The target is a cytoplasmic protein from Enterobacteriaceae.

Target sequence: MIMNFLKAYNDFKESLNGTDSYVVLERNMTLLINEDQRNAAIYFTIRRFAHTYVLLYADQAVTTEFADDVKYEMQQYLNITLQVVNNEYSPERSWVALNKIIIDYEHSKKIF

Starting nanobody (VHH), numbered sequentially along the chain: EVQLVESGGGLVQPGGSLRLSCAASGFRLDFYIMHWVRQAPGKGLEWIGRIFVDGGTEYAPSLKSLVTISRDNSKNTLYLQMNSLRAEDTATYYCVRTDYSDTGGPVFHWGQGTTVTVSS

This is the structural model for those sequences.
């Protein structure tokens, strides 16, 4: 199966806000690490975030508001990733973009 | 919905300075590459510059010493500072967000524009 980031991006964007969406995202990032190795670091980062959400909230009741807020944050990280994948950034700026995603995630109270 | 509303245009004398604003809603500015573009009367579109997610900027070479793009993430507002204005800077100025269609082609979200007139 050939996967590209735009398909993974659109699949997540159009999905519901439950943990199944993050399982799918995790699987798609795993495929992309192998299919688009030059962006493997950012795919690994997104996969880690999705994996953590699944570990924490599979079989947990969460409010609709919480689930929507988490999905919104993940979509922002995917928007930046799309810009990187589409070569909108120099290699140096791509590194800074990855760091921004990581820093924003570390400071987000809504996810963990 | 995505909205971009430019303001701050008007009449200004040659040699003057002006700061244009672009208020964004429906999305966070610091997650997108944002552009300023202008169109002089009877002319085509001219790219002025862009601001990256990290706050770094890039400008058209002819304008690099005359303009500065910045943003205030707390106000979700993009700025264009223009200095040493000349008659040829008379134009409608637009802020632009690049997005992508489901097929991966670029899609542009434009503001309504704000008009700058440089005249004695």
């Amino acid at each position: 199966m050939i996967m590209n980031f735009l398909k993974a991006y659109n699949d997540f964007k159009e999905s519901l806000n439950g943990t199944d969406s993050y399982v799918v995202l995790e699987r798609n990032m795993t495929l992309l690490i192998n299919e688009d190795q030059r962006n493997a670091a950012i795919y690994f980062t997104i996969r880690r975030f999705a994996h953590t959400y699944v570990l924490l909230y599979a079989d947990q009741a969460v409010t609709t508001e919480f689930a929507d807020d988490v999905k919104y944050e993940m979509q922002q990280y995917l928007n930046i990733t799309l810009q990187v994948v589409n070569n909108e950034y120099s290699p140096e700026r791509s590194w800074v973009a990855l760091n921004k995603i990581i820093i924003d995630y570390e400071h987000s109270k809504k996810i963990f | 919905e995505v909205q971009l509303v430019e303001s701050g245009g008007g009449l200004v004398q040659p040699g003057g300075s002006l700061r244009l604003s672009c208020a964004a809603s429906g999305f966070r500015l610091d997650f997108y590459i944002m552009h300023w573009v202008r169109q002089a009367p009877g002319k085509g579109l001219e790219w002025i510059g862009r601001i990256f997610v990290d706050g770094g900027t890039e400008y058209a070479p002819s304008l690099k010493s005359l303009v500065t793009i910045s943003r205030d993430n707390s106000k979700n507002t993009l700025y264009l500072q223009m200095n040493s204005l000349r008659a040829e800077d008379t134009a409608t100025y637009y802020c632009v967000r690049t997005d992508y269609s489901d097929t991966g082609g670029p899609v542009f979200h434009w503001g309504q524009g704000t008009t700058v007139t440089v005249s004695s």

All structures and binding outcomes described here are computed predictions, and none has been measured.

The first step makes the mutation I33F in the binder's CDR1. The starting design cannot be placed reliably on the target, so I33 has no assignable contacts. The variant is predicted to bind more weakly and is dropped. Its placement is also uncertain, which leaves the cost of the larger aromatic side chain unexplained.

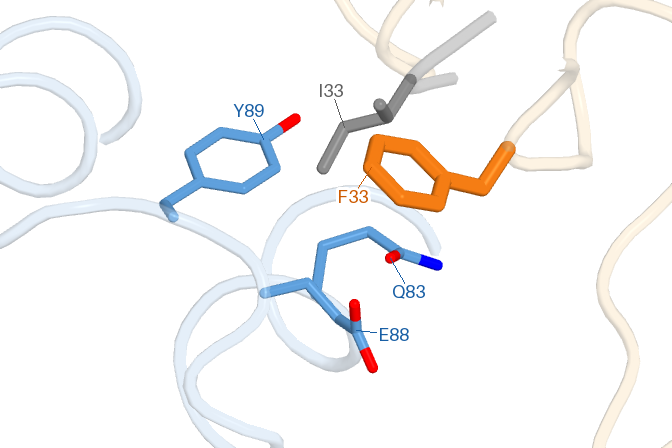
Binder mutation I33F near target Q83, E88 and Y89, with the old side chain in gray, the new one in orange and target residues in blue. These views use one predicted model apiece and draw its polar contacts as dashes; a bond that most other predictions lack is treated as absent in the text.

Step 2 combines F52D and G56A in CDR2 with Y100F in CDR3, again with no known contacts for the original residues. Weaker binding is predicted, and the starting design remains the incumbent, the best so far. No dependable pose emerges, and the three effects cannot be separated.

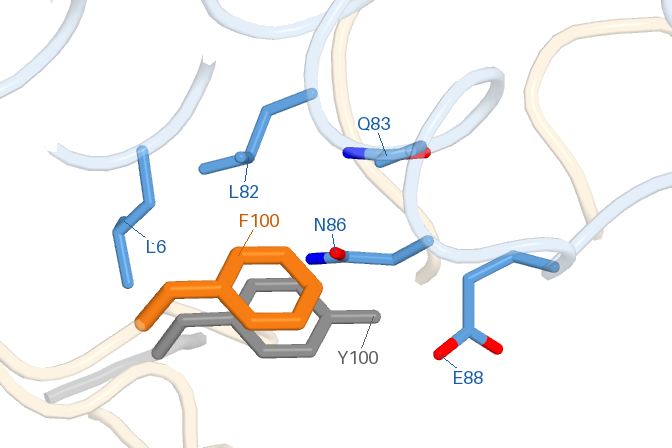
Y100F, shown with target L6, L82, Q83, N86 and E88.

Step 3 returns to the unplaced binder I33 with I33K, exchanging a branched hydrophobic side chain for a long, positively charged one. This variant is also predicted to bind more weakly than the start. It has no reliable contacts to suggest why.

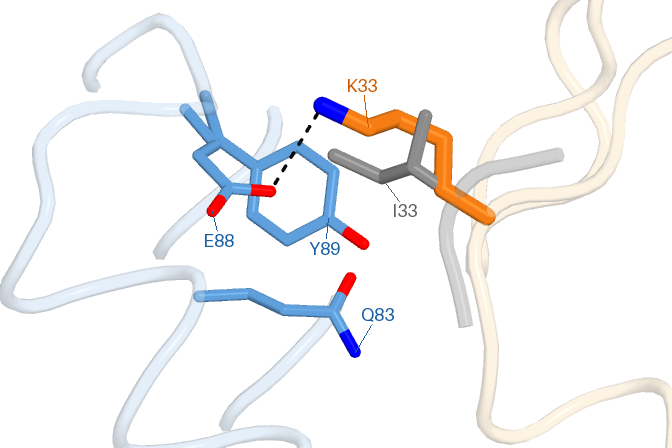
I33K, shown with target Q83, E88 and Y89.

In step 4, G56K adds a side chain to a CDR2 glycine with no established partner. The variant is predicted to bind more tightly and becomes the incumbent. It adopts a defined pose, in which binder K56 lies against target R93. Both are positively charged, so any direct benefit probably comes from contact along their aliphatic stems. Replacing glycine may also restrain the loop.

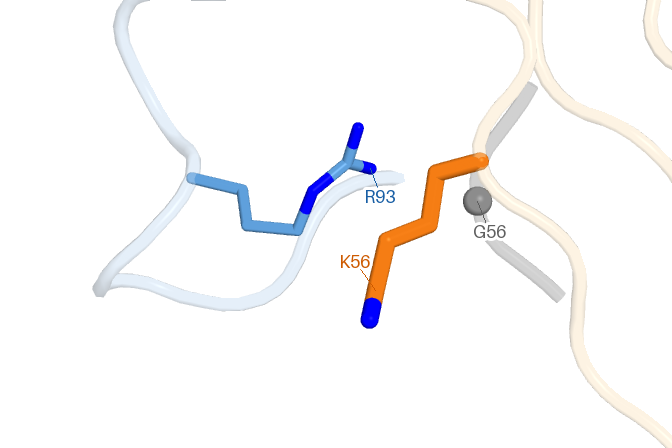
G56K, shown with target R93.

Step 5 applies F52I, Y100F and G104V to the design carrying K56. Binder F52 rests on target Y89, while binder Y100 packs against target L82 and N86 and hydrogen-bonds to E88. Binder G104 only grazes target L6 and N86. The combination is predicted to bind far more weakly and is discarded. The defined pose is lost. Removing a ring, removing a hydroxyl or crowding CDR3 could each contribute.

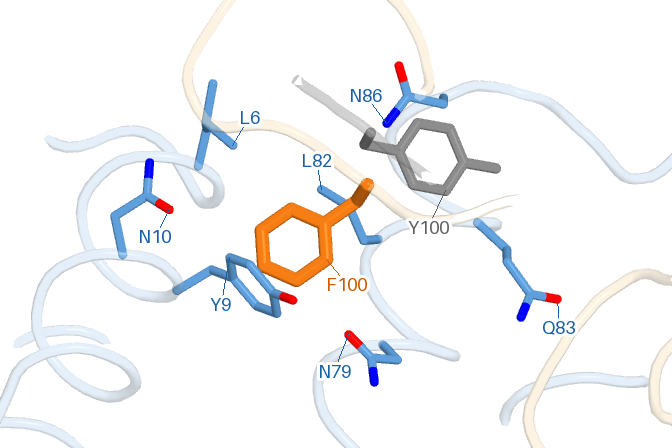
Y100F laid onto the earlier design's pose, with target L6, Y9, N10, N79, L82, Q83 and N86.

Step 6 makes D102G in CDR3, where the aspartate has only marginal contact with target L6, N10 and K13. Predicted binding is much weaker than the incumbent's, and the variant cannot be positioned with confidence. Such slight contacts hardly explain the loss, though glycine may leave the loop too flexible.

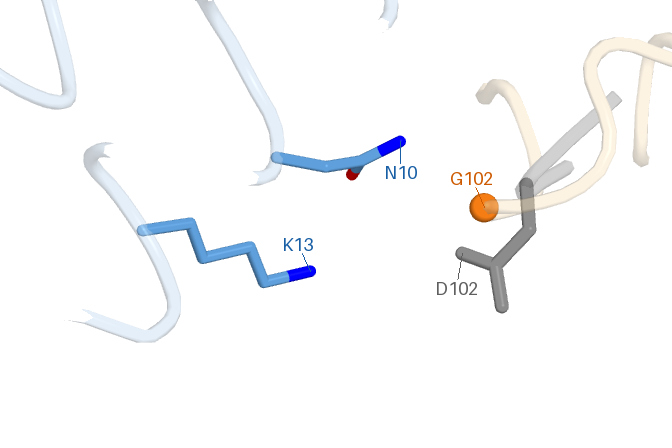
D102G, shown with target N10 and K13.

In step 7, R50S replaces a CDR2 arginine that forms a salt bridge with target E88. The variant is predicted to bind far more weakly, so R50 stays. No reliable pose remains. Serine is too short and lacks the charge to reproduce the bridge, but this result cannot distinguish loss of that contact from a change in how the binder's loops are supported.

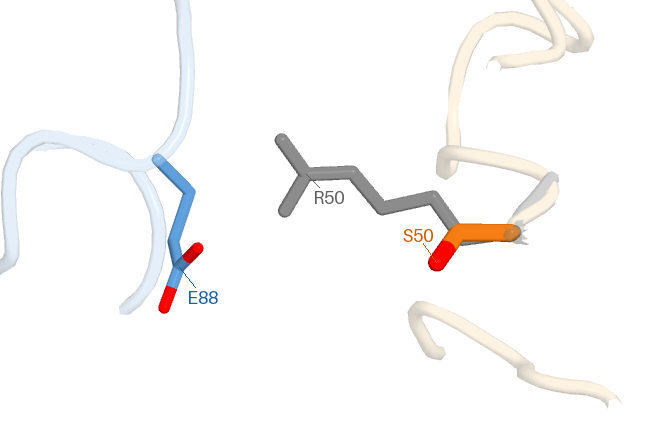
R50S laid onto the earlier design's pose, with target E88.

Step 8 introduces F31Y in CDR1 with T98S and D102S in CDR3. Binder F31 sits among target Q76, Y77, I80, K100 and D104 and has a backbone hydrogen bond to Q83. Binder T98 brushes target E88, and binder D102 brushes target L6, N10 and K13. This design is predicted to bind more tightly, and all three mutations are carried forward.

Binder Y31 keeps most of the ring's packing and the backbone bond, and adds a hydrogen bond to target D104. Binder S102 makes a backbone hydrogen bond to target N10, whereas S98 has no persistent partner. Binder R28 also comes to rest on target Y72. The new hydrogen bonds plausibly help, although no single mutation can be credited.

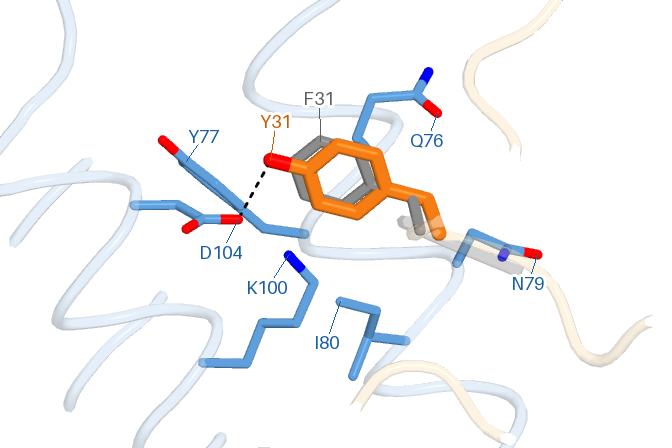
F31Y, shown with target Q76, Y77, N79, I80, K100 and D104.

Step 9 tests Y31F, I33N and F52D. In the new incumbent, binder Y31 makes the contacts just described, I33 packs against target Q83 and E88, and binder F52 meets target Y89. The variant is predicted to bind much more weakly and is set aside. It has no trustworthy pose. Phenylalanine at position 31 supported a pose earlier, so suspicion falls more on the polar replacements for I33 and F52, though neither is isolated here.

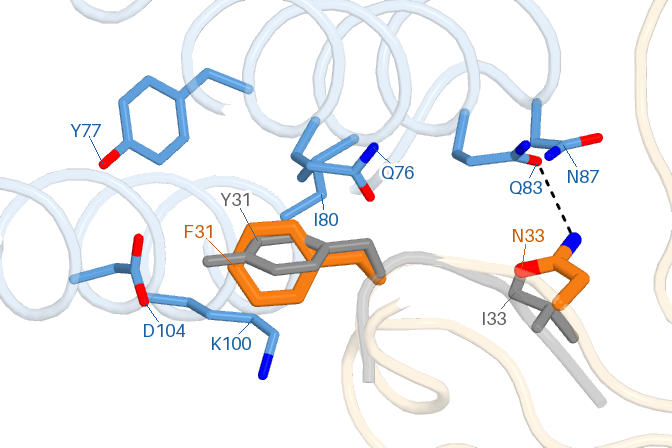
Y31F and I33N, shown with target Q76, Y77, I80, Q83, N87, K100 and D104.

In step 10, L29F enlarges a CDR1 residue that makes no lasting contact with the target. Tighter binding is predicted, and F29 joins the incumbent. The phenylalanine has no steady target partner either, but neighboring binder R28 gains salt bridges to target E73 and D104 and packs against Q76. Binder Y32 loses its packing on target N79. The effect appears indirect, perhaps because the larger ring reshapes CDR1 and presents R28 to the acidic residues.

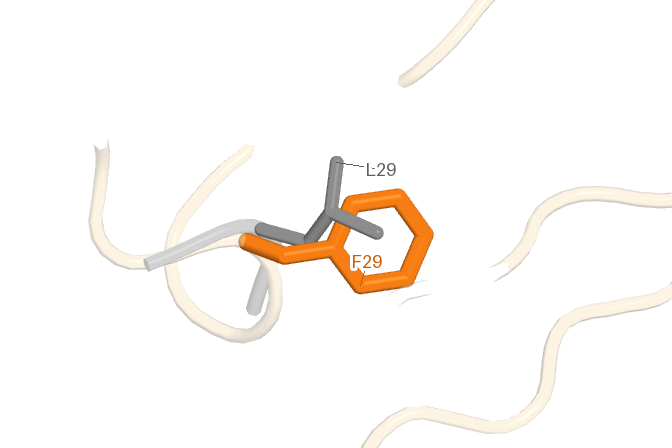
L29F, with no target residue close enough to be drawn.

Step 11 makes Y31Q. The binder's tyrosine packs against target Q76, Y77, I80, K100 and D104, with a hydrogen bond to D104 and a backbone bond to Q83. With glutamine, the design is predicted to bind far more weakly, and Y31 is retained. The variant's placement is uncertain. Glutamine can form hydrogen bonds but lacks a broad, flat ring, which suggests that packing against this helical surface is central to the position's role.

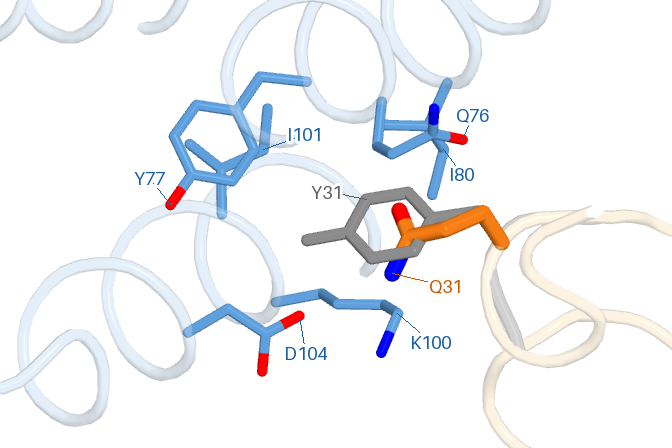
Y31Q laid onto the earlier design's pose, with target Q76, Y77, I80, K100, I101 and D104.

Step 12 combines V53F, D54W and Y100I. Binder V53 touches target I80 and K100, and binder D54 forms a salt bridge with target R93 while resting on V96. Binder Y100 lies against target L82, N86 and E88 and hydrogen-bonds to E88. The prediction is for much weaker binding, and the incumbent stands. No clear pose survives. The bulky CDR2 residues may crowd the interface, and the new side chains cannot reproduce the salt bridge or the hydroxyl bond, but the blame cannot be apportioned.

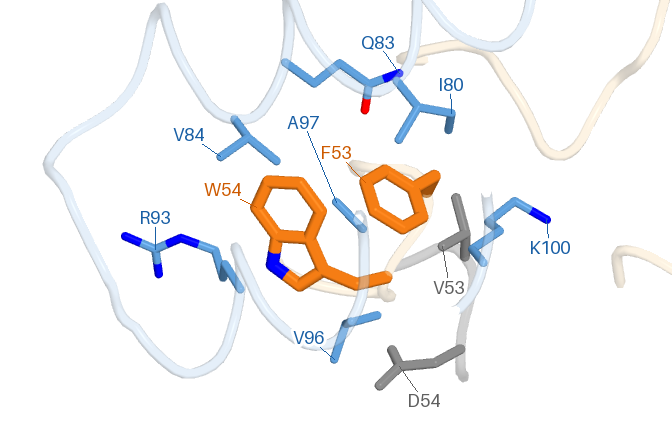
V53F and D54W, shown with target I80, Q83, V84, R93, V96, A97 and K100.

In step 13, R50W puts a large aromatic residue in place of the arginine paired with target E88. The variant is predicted to bind far more weakly and is not kept. Binder W50 packs against target Y89. Binder Y32 and F52 gain packing on target N79 and V84, respectively, and binder I33 gains a backbone hydrogen bond to target Q83. However, the E88 bridge disappears, as does the one from binder D54 to target R93. Binder D30 and I33 also lose their respective packing on target K100 and E88. The rigid indole probably shifts the surrounding interface.

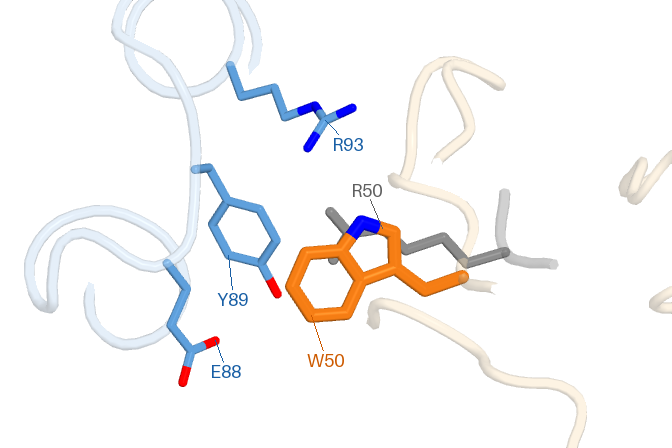
R50W, shown with target E88, Y89 and R93.

Step 14 makes I33D, at a binder residue that now packs against target Q83, E88 and Y89. This variant is predicted to bind more weakly than the incumbent. D33 touches and hydrogen-bonds to target Y89, and binder Y32, F52 and V53 gain contacts with target Q83, R93 and Y89, respectively. Binder Y31 loses its backbone bond to target Q83, while binder D30 loses both its packing on target K100 and an unfavorable approach to D104. A carboxylate near target E88 may be repelled, displacing CDR1 at a cost that the new contacts do not repay.

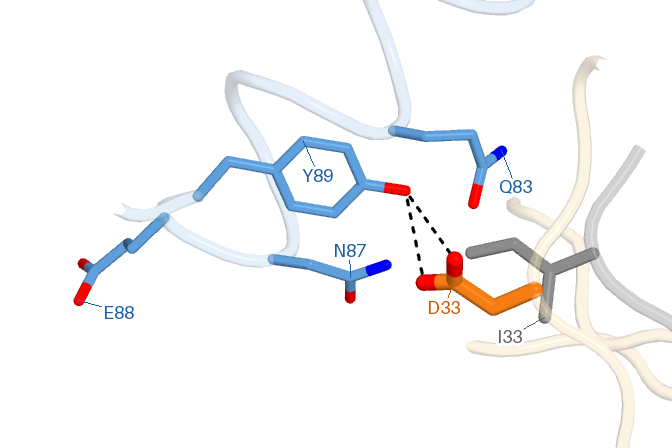
I33D, shown with target Q83, N87, E88 and Y89.

In step 15, I33L replaces the same isoleucine, still against target Q83, E88 and Y89, with its isomer. Far weaker binding is predicted, so I33 remains. Leucine keeps contact with target E88 and Y89 and makes a backbone bond to Q83, and binder F52 reaches target R93. Yet the salt bridges from binder R28, R50 and D54 to target D104, E88 and R93, respectively, are lost. Side-chain shape here seems to set the fit of both CDR1 and CDR2, so hydrophobicity alone is insufficient.

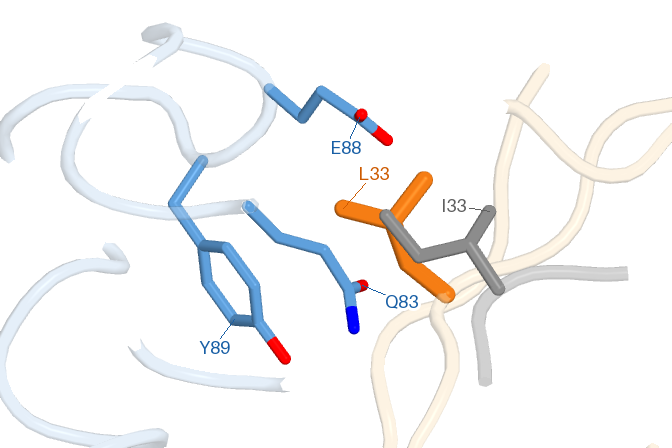
I33L, shown with target Q83, E88 and Y89.

Step 16 brings together Y31L, R50N and Y100F. Binder Y31 occupies the patch around target Y77 and I80 and bonds to D104, while binder R50 and Y100 both make polar contacts with target E88. The variant is predicted to bind much more weakly and is rejected. It has no dependable pose. Loss of the ring at position 31 would agree with the Y31Q result, although the other mutations may contribute.

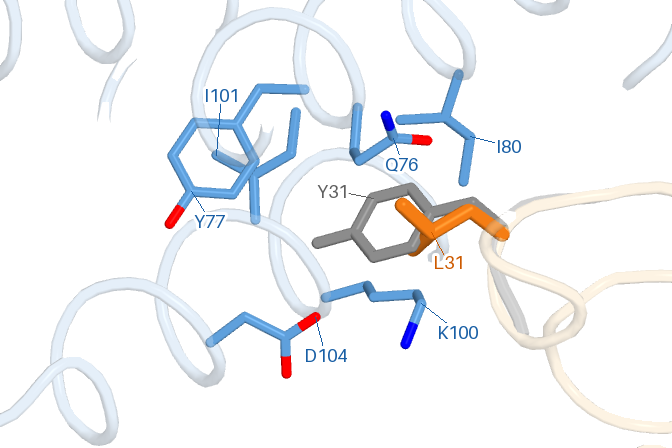
Y31L laid onto the earlier design's pose, with target Q76, Y77, I80, K100, I101 and D104.

Step 17 tests R50N alone, removing the arginine that bridges to target E88. The variant is predicted to bind about as tightly as the incumbent, which keeps its place. N50 has no persistent target contact, and binder I33 loses its packing on target Q83. The bridge therefore appears dispensable in this design, and R50N by itself is unlikely to explain step 16. The contacts do not show why asparagine is tolerated when serine, tested in an earlier incumbent, is not.

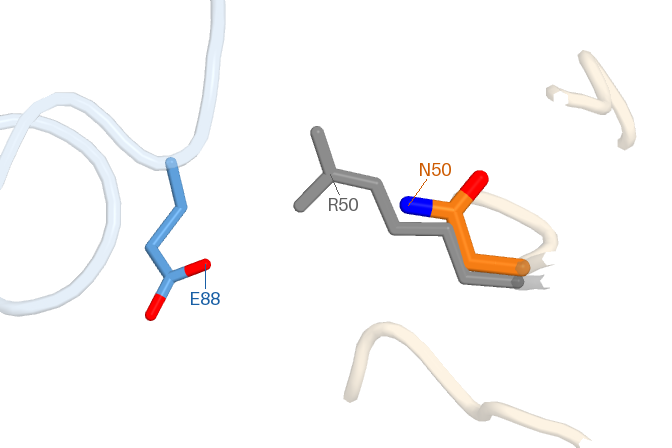
R50N, shown with target E88.

The best design overall is the one from step 10, carrying L29F, F31Y, G56K, T98S and D102S. It is predicted to bind far more tightly than the start, with a confidently modelled interface.

Final sequence: EVQLVESGGGLVQPGGSLRLSCAASGFRFDYYIMHWVRQAPGKGLEWIGRIFVDGKTEYAPSLKSLVTISRDNSKNTLYLQMNSLRAEDTATYYCVRSDYSSTGGPVFHWGQGTTVTVSS

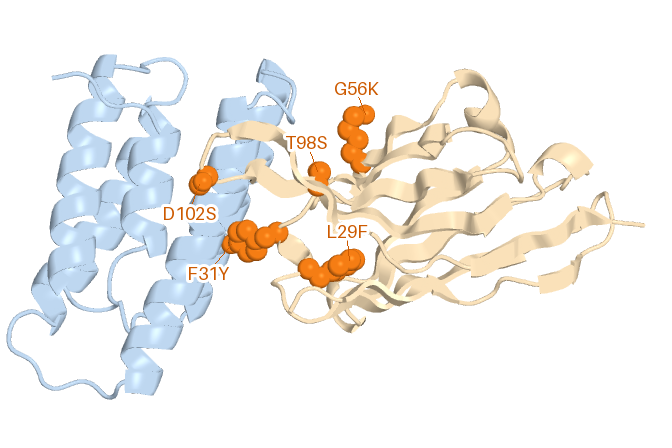
The whole final complex, with the target in pale blue, the binder in pale orange and the side chains that differ from the start as orange spheres.

Against this target, the predictions favor an aromatic residue at binder position 31, where tyrosine covers the helical patch of target Q76, Y77, I80 and K100 and hydrogen-bonds to D104. They favor isoleucine at 33, against target Q83, E88 and Y89, over every replacement tried. Phenylalanine at 29 appears to help binder R28 reach target E73 and D104. Binder D30 and Y32, both untested, add polar contacts with target K100 and N79, respectively.

In CDR2, lysine is preferred to glycine at 56, beside target R93. The favored design also keeps binder F52 on target Y89, the compact V53 on target I80 and K100, and the acidic D54 paired with target R93. In CDR3, Y100 offers a ring to target L82 and N86 and a hydrogen bond to E88, and S102 has a backbone bond to target N10. Support for F52, V53, D54, Y100 and S102 comes only from combined mutations and is less certain.

Binder position 50 accepts arginine or asparagine. The predictions argue against serine or tryptophan there, against glycine at 102, against losing the ring at 31, and against even a conservative change to leucine at 33.